Designing a minibinder against a Pseudomonas lytic polysaccharide monooxygenase

Target sequence: MSKNVKDYKNLDEVKKAIPDGQLCSAGNSVDASERASAAKEVGSARILVLANDKSGLDVPANWQAQTLAKGADNKVKMRYKIQAAHNPSYWEIYVSKPDYDPKVRALNWDDLELVGEFGDVSPINGYYELDVDLKDSEGRRVIYSRWQRQDSAGEGFYNCSDVNIVSSR

Starting binder, 79 residues: SEQRRELEELLALLDDPENSLNERLVIVNLMLKVIFGSEEEARRVMAEMAARSKSPQELIDAGKRFAQEALARIRARDQ

In silico complex, binder last:
Amino acid sequence: MSKNVKDYKNLDEVKKAIPDGQLCSAGNSVDASERASAAKEVGSARILVLANDKSGLDVPANWQAQTLAKGADNKVKMRYKIQAAHNPSYWEIYVSKPDYDPKVRALNWDDLELVGEFGDVSPINGYYELDVDLKDSEGRRVIYSRWQRQDSAGEGFYNCSDVNIVSSR
Amino acid sequence: SEQRRELEELLALLDDPENSLNERLVIVNLMLKVIFGSEEEARRVMAEMAARSKSPQELIDAGKRFAQEALARIRARDQ
């Protein structure tokens, strides 16, 4: 799901548009993350209306995590599938703090730490690829991505990825 | 009733093998919203089930049982 924030360089304005507990539903698109794809394929017209309310992505739950192996340099290649390229744009990548537990409560901005900033990335074969330094992050985390278009509407795309970060051996 | 029909359709979708575990978790939340008519109550019940569950599948199974029991009550009321 996307949000339009005209003053998108002001993170406080972004946080007003995407308040605590509503982070994962804000950036949901069919092409963004594993958590985000379910609602579009619900079936009937009435179910599609209910599924258009993406707040279910914010609920505390046993979200299935994908194993994400860091390289020896602590980096991972994050691949974001897209339907259409949007350039110029930029990316911010956040990782949840070790004490955040998705079973207990929804994700808040204060649960996140910024780990990566990327300028205008060119798409490759229908993907945006980011080499993200996860530093010493390990175990069950949420990776939160912000893909911000640099235009007057200020459309940004927001996405939660449930991961289990493991070290290279 | 519309509630009955919606819940029956969501239960069928819960069993669709094309849906991932995380997609099924979204369907469980949708079923709770249909049952309670309240996002806030659905969220609370979902969180309580999640706290008792050791895996996504256990949460899905608990949600399915809850919805089947609710559907039985709705069907009895509609008669």

The site runs from the target's helical Ile47, Ala51 and Ser55 to a loop bearing Val59, Ala61, Asn62, Trp63 and Gln64, with Asp53 and Lys103 contributing charges. Every structure and outcome here is computed, and nothing has been measured. Mutations are always in the binder, and their contact partners are in the target.

1. L25T+R43D+A50K. Leu25 rests on the target's Trp63 and Arg43 on its Val59, while Ala50 grazes its loop and Lys103. The combination is expected to hurt badly, and no reliable binding mode emerges. Lost packing or repulsion from Lys103 could be responsible.

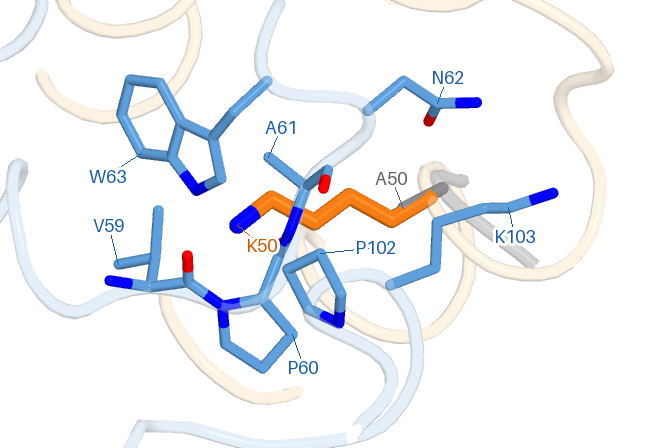
A50K overlaid on the earlier pose near target Asn62 and Lys103, with old side chains gray, new ones orange and target residues blue. Dashes in these pictures mark polar contacts in a single prediction; the discussion ignores those that don't recur across predictions.

2. E2P+N29Y. Glu2 has no lasting contact, and Asn29 only brushes the target's Gly56 and Val59. The pair is computed to be favorable and becomes the current lead. Pro2 makes no steady contact either, but Tyr29 lies against both target residues, suggesting that its ring covers surface asparagine hardly reaches.

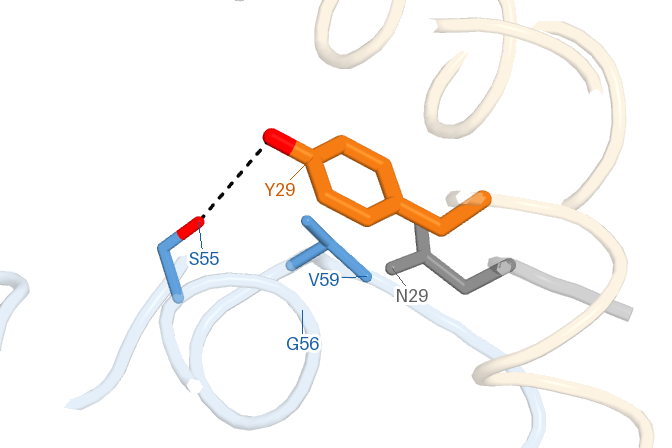
N29Y beside target Ser55, Gly56 and Val59.

3. L21M+S53A. Leu21 leans on the target's Gln64, and the backbone of Ser53 hydrogen-bonds to its Asn62. Little change is predicted, so the current lead stays. Met21 keeps the Gln64 contact, while Ala53 loses the bond, which appears dispensable here.

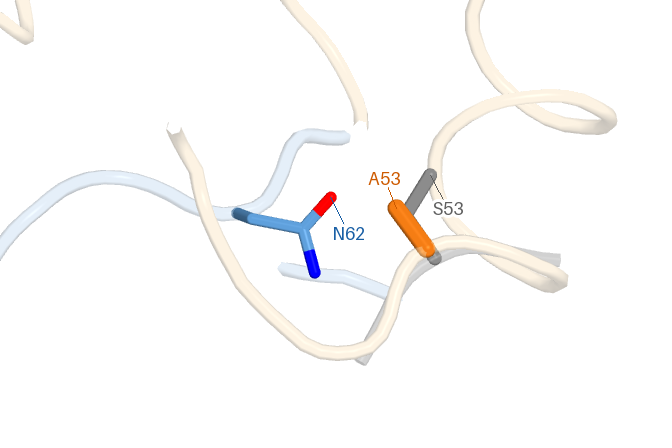
S53A beside target Asn62.

4. L25E+L59V. The two leucines cover the target's Trp63 and Ala61, respectively. Replacing them is computed to be strongly unfavorable. Glu25 hydrogen-bonds to the backbone of target Asn62, which the binder's Val59 scarcely reaches. A polar bond seems poor compensation for two hydrophobic contacts.

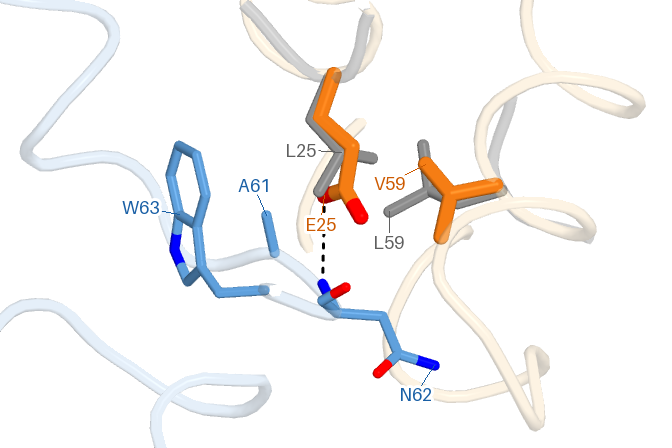
L25E+L59V near target Ala61, Asn62 and Trp63.

5. N22E+E23N+A50W. Asn22 sits against the target's Trp63 and Gln64, hydrogen-bonding to the latter's backbone; Glu23 touches target Ile47, and Ala50 target Ala61. These mutations are expected to hurt greatly, leaving the binder's placement uncertain. Glutamate lacks asparagine's hydrogen-bond donor, and tryptophan may crowd the loop.

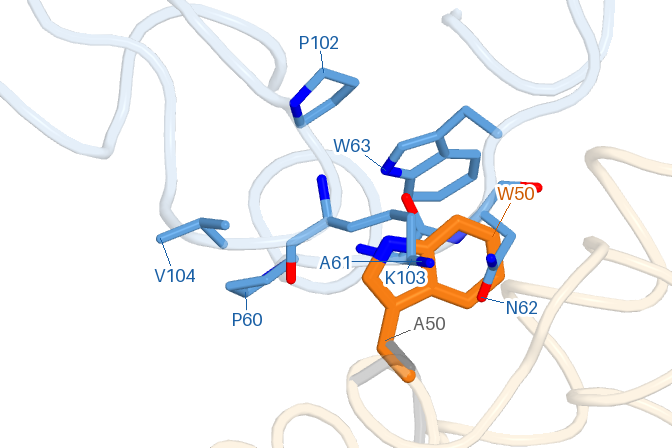
A50W overlaid on the earlier pose near target Ala61, Asn62 and Lys103.

6. L25E+M46F. Leu25 contacts the target's Trp63, and Met46 its Val59. The design is computed to be highly unfavorable. Phe46 reaches both Val59 and Ala61 of the target, but Glu25 hardly meets Trp63. Shared with design 4, L25E is the likelier cause, since a carboxylate is a poor cover for an indole ring.

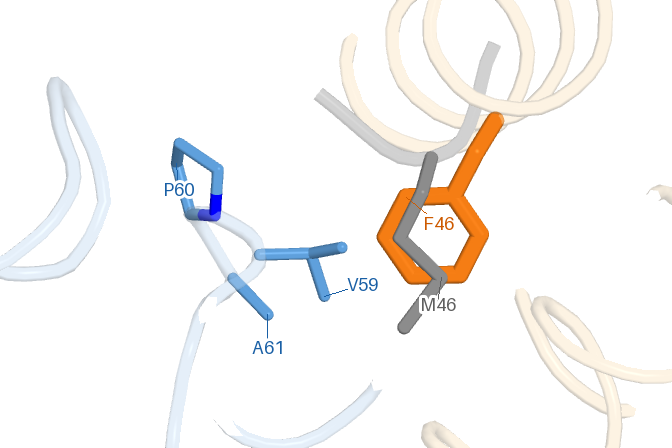
M46F beside target Val59, Pro60 and Ala61.

7. E6R+L21I+A50D. Glu6 has no stable partner, Leu21 meets the target's Gln64, and Ala50 its Ala61. Together the mutations are expected to help, and this becomes the current lead. The binder shifts, giving up some packing, while Ile21 retains Gln64. Arg6 and Asp50 hydrogen-bond to the target backbone at Ala51 and Asn62, respectively, and either bond may contribute.

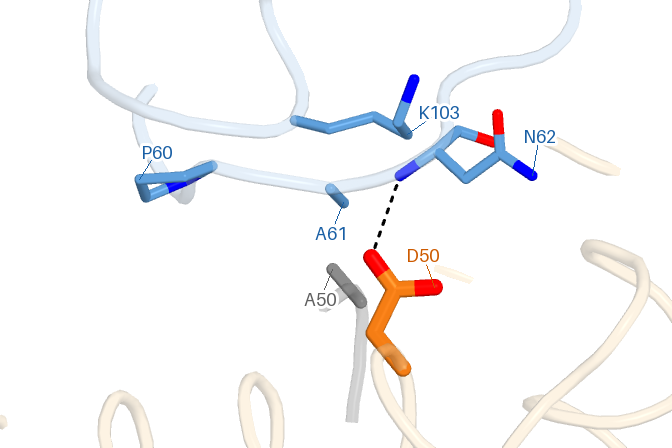
A50D near target Ala61, Asn62 and Lys103.

8. L25Y+K33N+R43Y. Leu25 lies on the target's Trp63 and Arg43 on its Val59; Lys33 forms a salt bridge with its Asp53 and a hydrogen bond with its Ser55. The set is computed to be unfavorable. Both tyrosines keep the packing, and Tyr25 adds hydrogen bonds, but Asn33 disengages and Asp50 loses its bond. Those losses probably outweigh the gains.

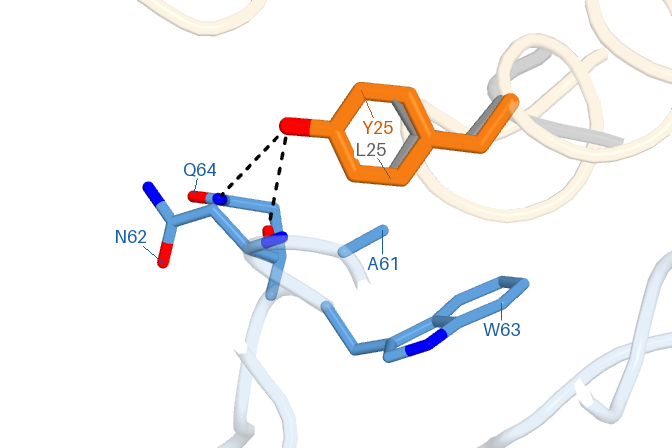
L25Y near target Asn62, Trp63 and Gln64.

9. I21V+E23G. Ile21 contacts the target's Gln64, while Glu23 skims its Ser44 and Ile47. The predicted effect is neutral, and the current lead is retained. Val21 still reaches Gln64, and Gly23 apparently has little contact to lose.

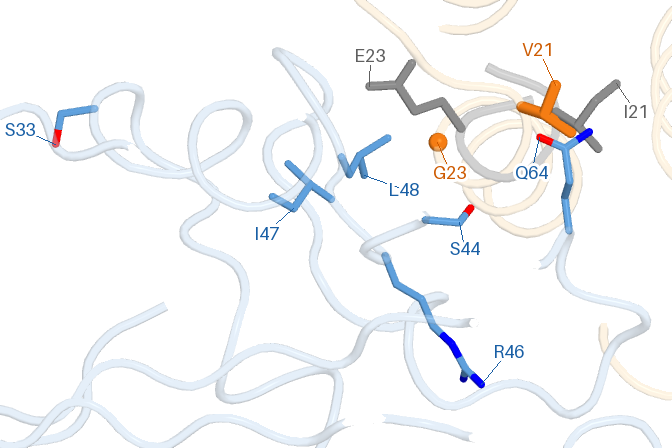
I21V+E23G with target Ser44, Ile47 and Gln64.

10. I21M+K33E. Ile21 rests on the target's Gln64, and Lys33 pairs with its Asp53 and Ser55. This is expected to hurt severely. Met21 preserves the packing, whereas Glu33 puts a negative charge beside Asp53. Because methionine is tolerated in design 3, the charge reversal is the probable cause.

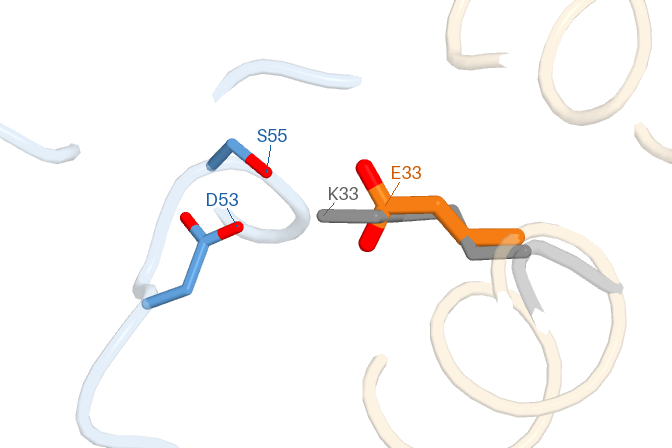
K33E beside target Asp53 and Ser55.

11. N19K+I21D+D50A. Asn19 grazes the target's Arg46, Ile21 covers its Gln64, and Asp50 bonds to its Asn62 backbone. The computed result is very unfavorable. The binder moves, Lys19 finds no steady partner, and Asp21 and Ala50 make only glancing contact. Weakening two holds on the loop together could explain this.

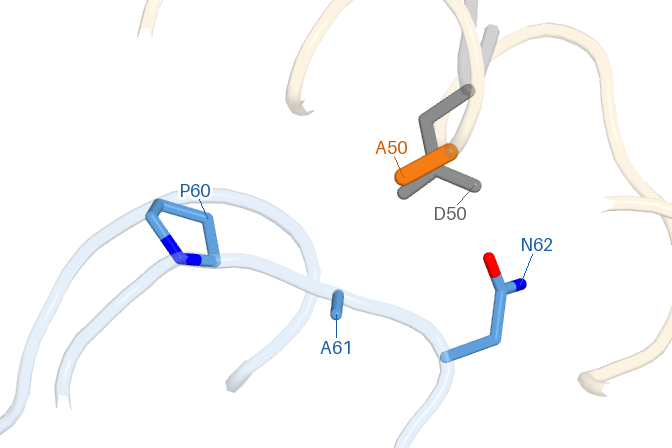
D50A near target Pro60, Ala61 and Asn62.

12. N19K+R43T. Asn19 lies just within reach of the target's Arg46, and Arg43 presses on its Val59. The pair is expected to hurt. Lys19 brushes target Val49, Thr43 loses contact, and the hydrogen bonds from Arg6 and Asp50 disappear. Threonine may be too short to replace arginine's aliphatic stem.

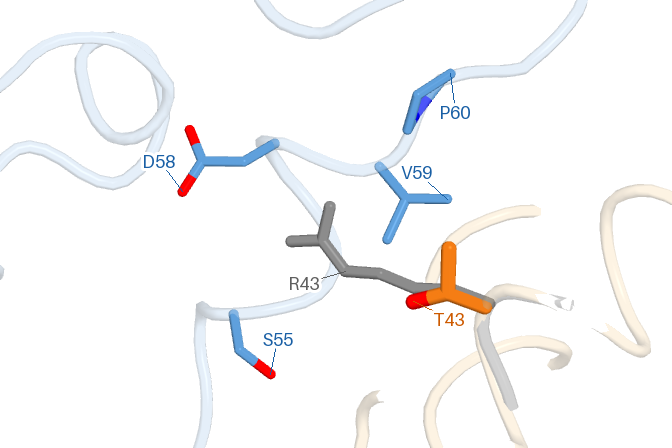
R43T near target Asp58, Val59 and Pro60.

13. I27L+L30V+E39R. Ile27 meets the target's Ile47 and Leu30 its Asp53, while Glu39 is barely in touch with its Ser55. The mutations are computed to be unfavorable. All three positions keep similar contacts, which explains little, although Lys33 loses its hydrogen bond to target Ser55.

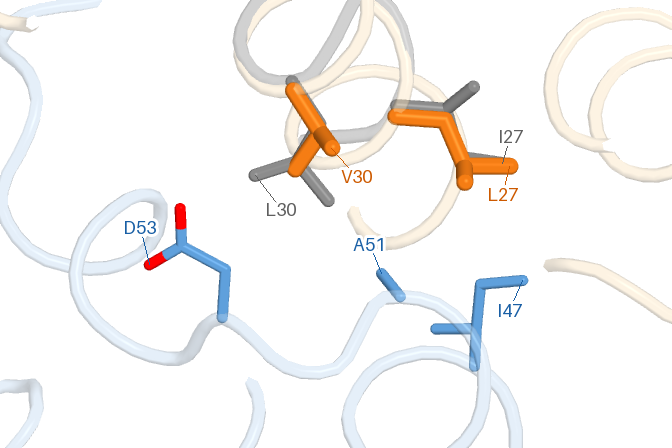
I27L+L30V near target Ile47, Ala51 and Asp53.

14. A51E+L59Q. In the current lead, neither the binder's Ala51 nor its Leu59 holds a steady contact. The mutations are expected to help, and the design takes over as the current lead. Glu51 stays unengaged, but Gln59 nestles against the target's Ala61 and Asn62, hydrogen-bonding to both the backbone and side chain of Asn62. Its amide, able to donate and accept, likely suits this polar loop. The binder's Met46 also regains target Val59.

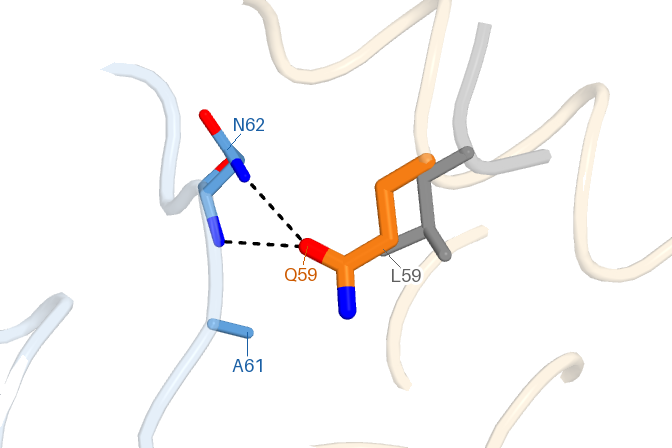
L59Q beside target Ala61 and Asn62.

15. I21T+N22L. Both original residues touch the target's Gln64, and Asn22 also bonds to its backbone and lies against Trp63. The exchange is computed to be sharply unfavorable, with no dependable model of the complex. Leucine resembles asparagine in size but cannot make that hydrogen bond, a plausible cause.

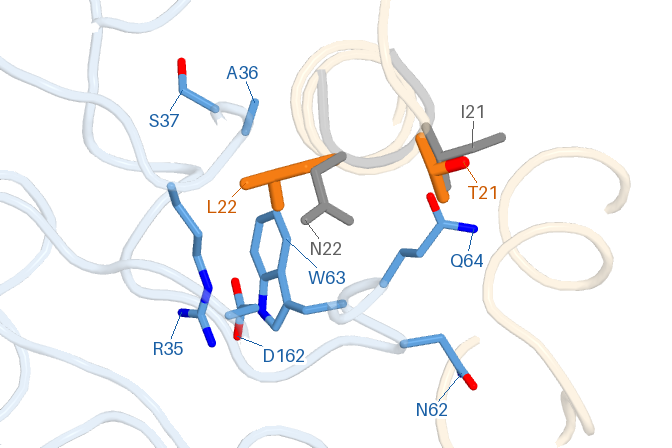
I21T+N22L overlaid on the earlier pose near target Trp63 and Gln64.

16. N22F+L30F. Asn22 holds the target's Trp63 and Gln64, and Leu30 its Ala51 and Asp53. The two phenylalanines are expected to hurt a great deal, and no convincing docked arrangement results. The rings may be too bulky, and position 22 again lacks its amide.

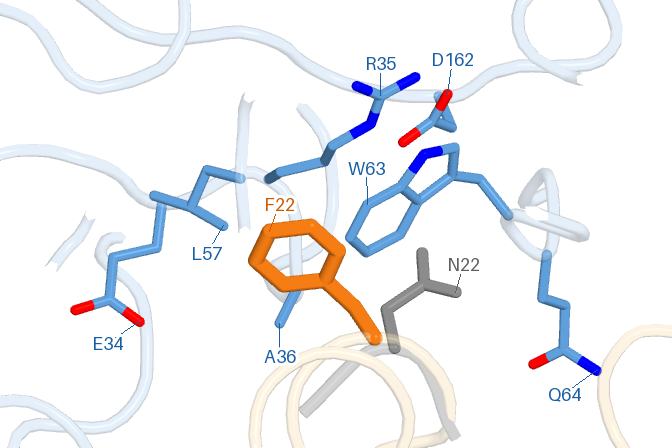
N22F overlaid on the earlier pose near target Trp63 and Gln64.

The best overall is design 14, carrying E2P+E6R+L21I+N29Y+A50D+A51E+L59Q. It is predicted to be far better than the start, with a confidently modelled interface.

Final sequence: SPQRRRLEELLALLDDPENSINERLVIVYLMLKVIFGSEEEARRVMAEMDERSKSPQEQIDAGKRFAQEALARIRARDQ

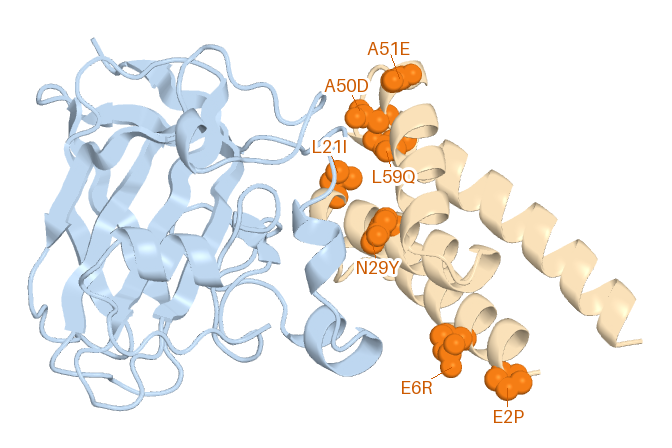
The final complex, with the target pale blue, the binder pale orange and side chains that differ from the start as orange spheres.

The predictions favor a binder that combines hydrophobic cover with well-placed polar groups, although no mutation was tried alone. The target's Trp63 and Gln64 are best served by the binder's Leu25 and Asn22, with a nonpolar residue at position 21, where several sizes are tolerated. Target Val59 suits an aromatic ring at binder position 29 and long side chains at 43 and 46. Target Asp53 calls for the positive charge of Lys33. Around target Asn62, the models prefer Gln59 and Asp50, and in the final complex Asp50 also forms a salt bridge with target Lys103.

The same predictions argue against replacing the binder's Asn22, placing glutamate at 25 or 33, shortening Arg43, introducing a small polar residue at 21, or putting lysine or tryptophan at 50.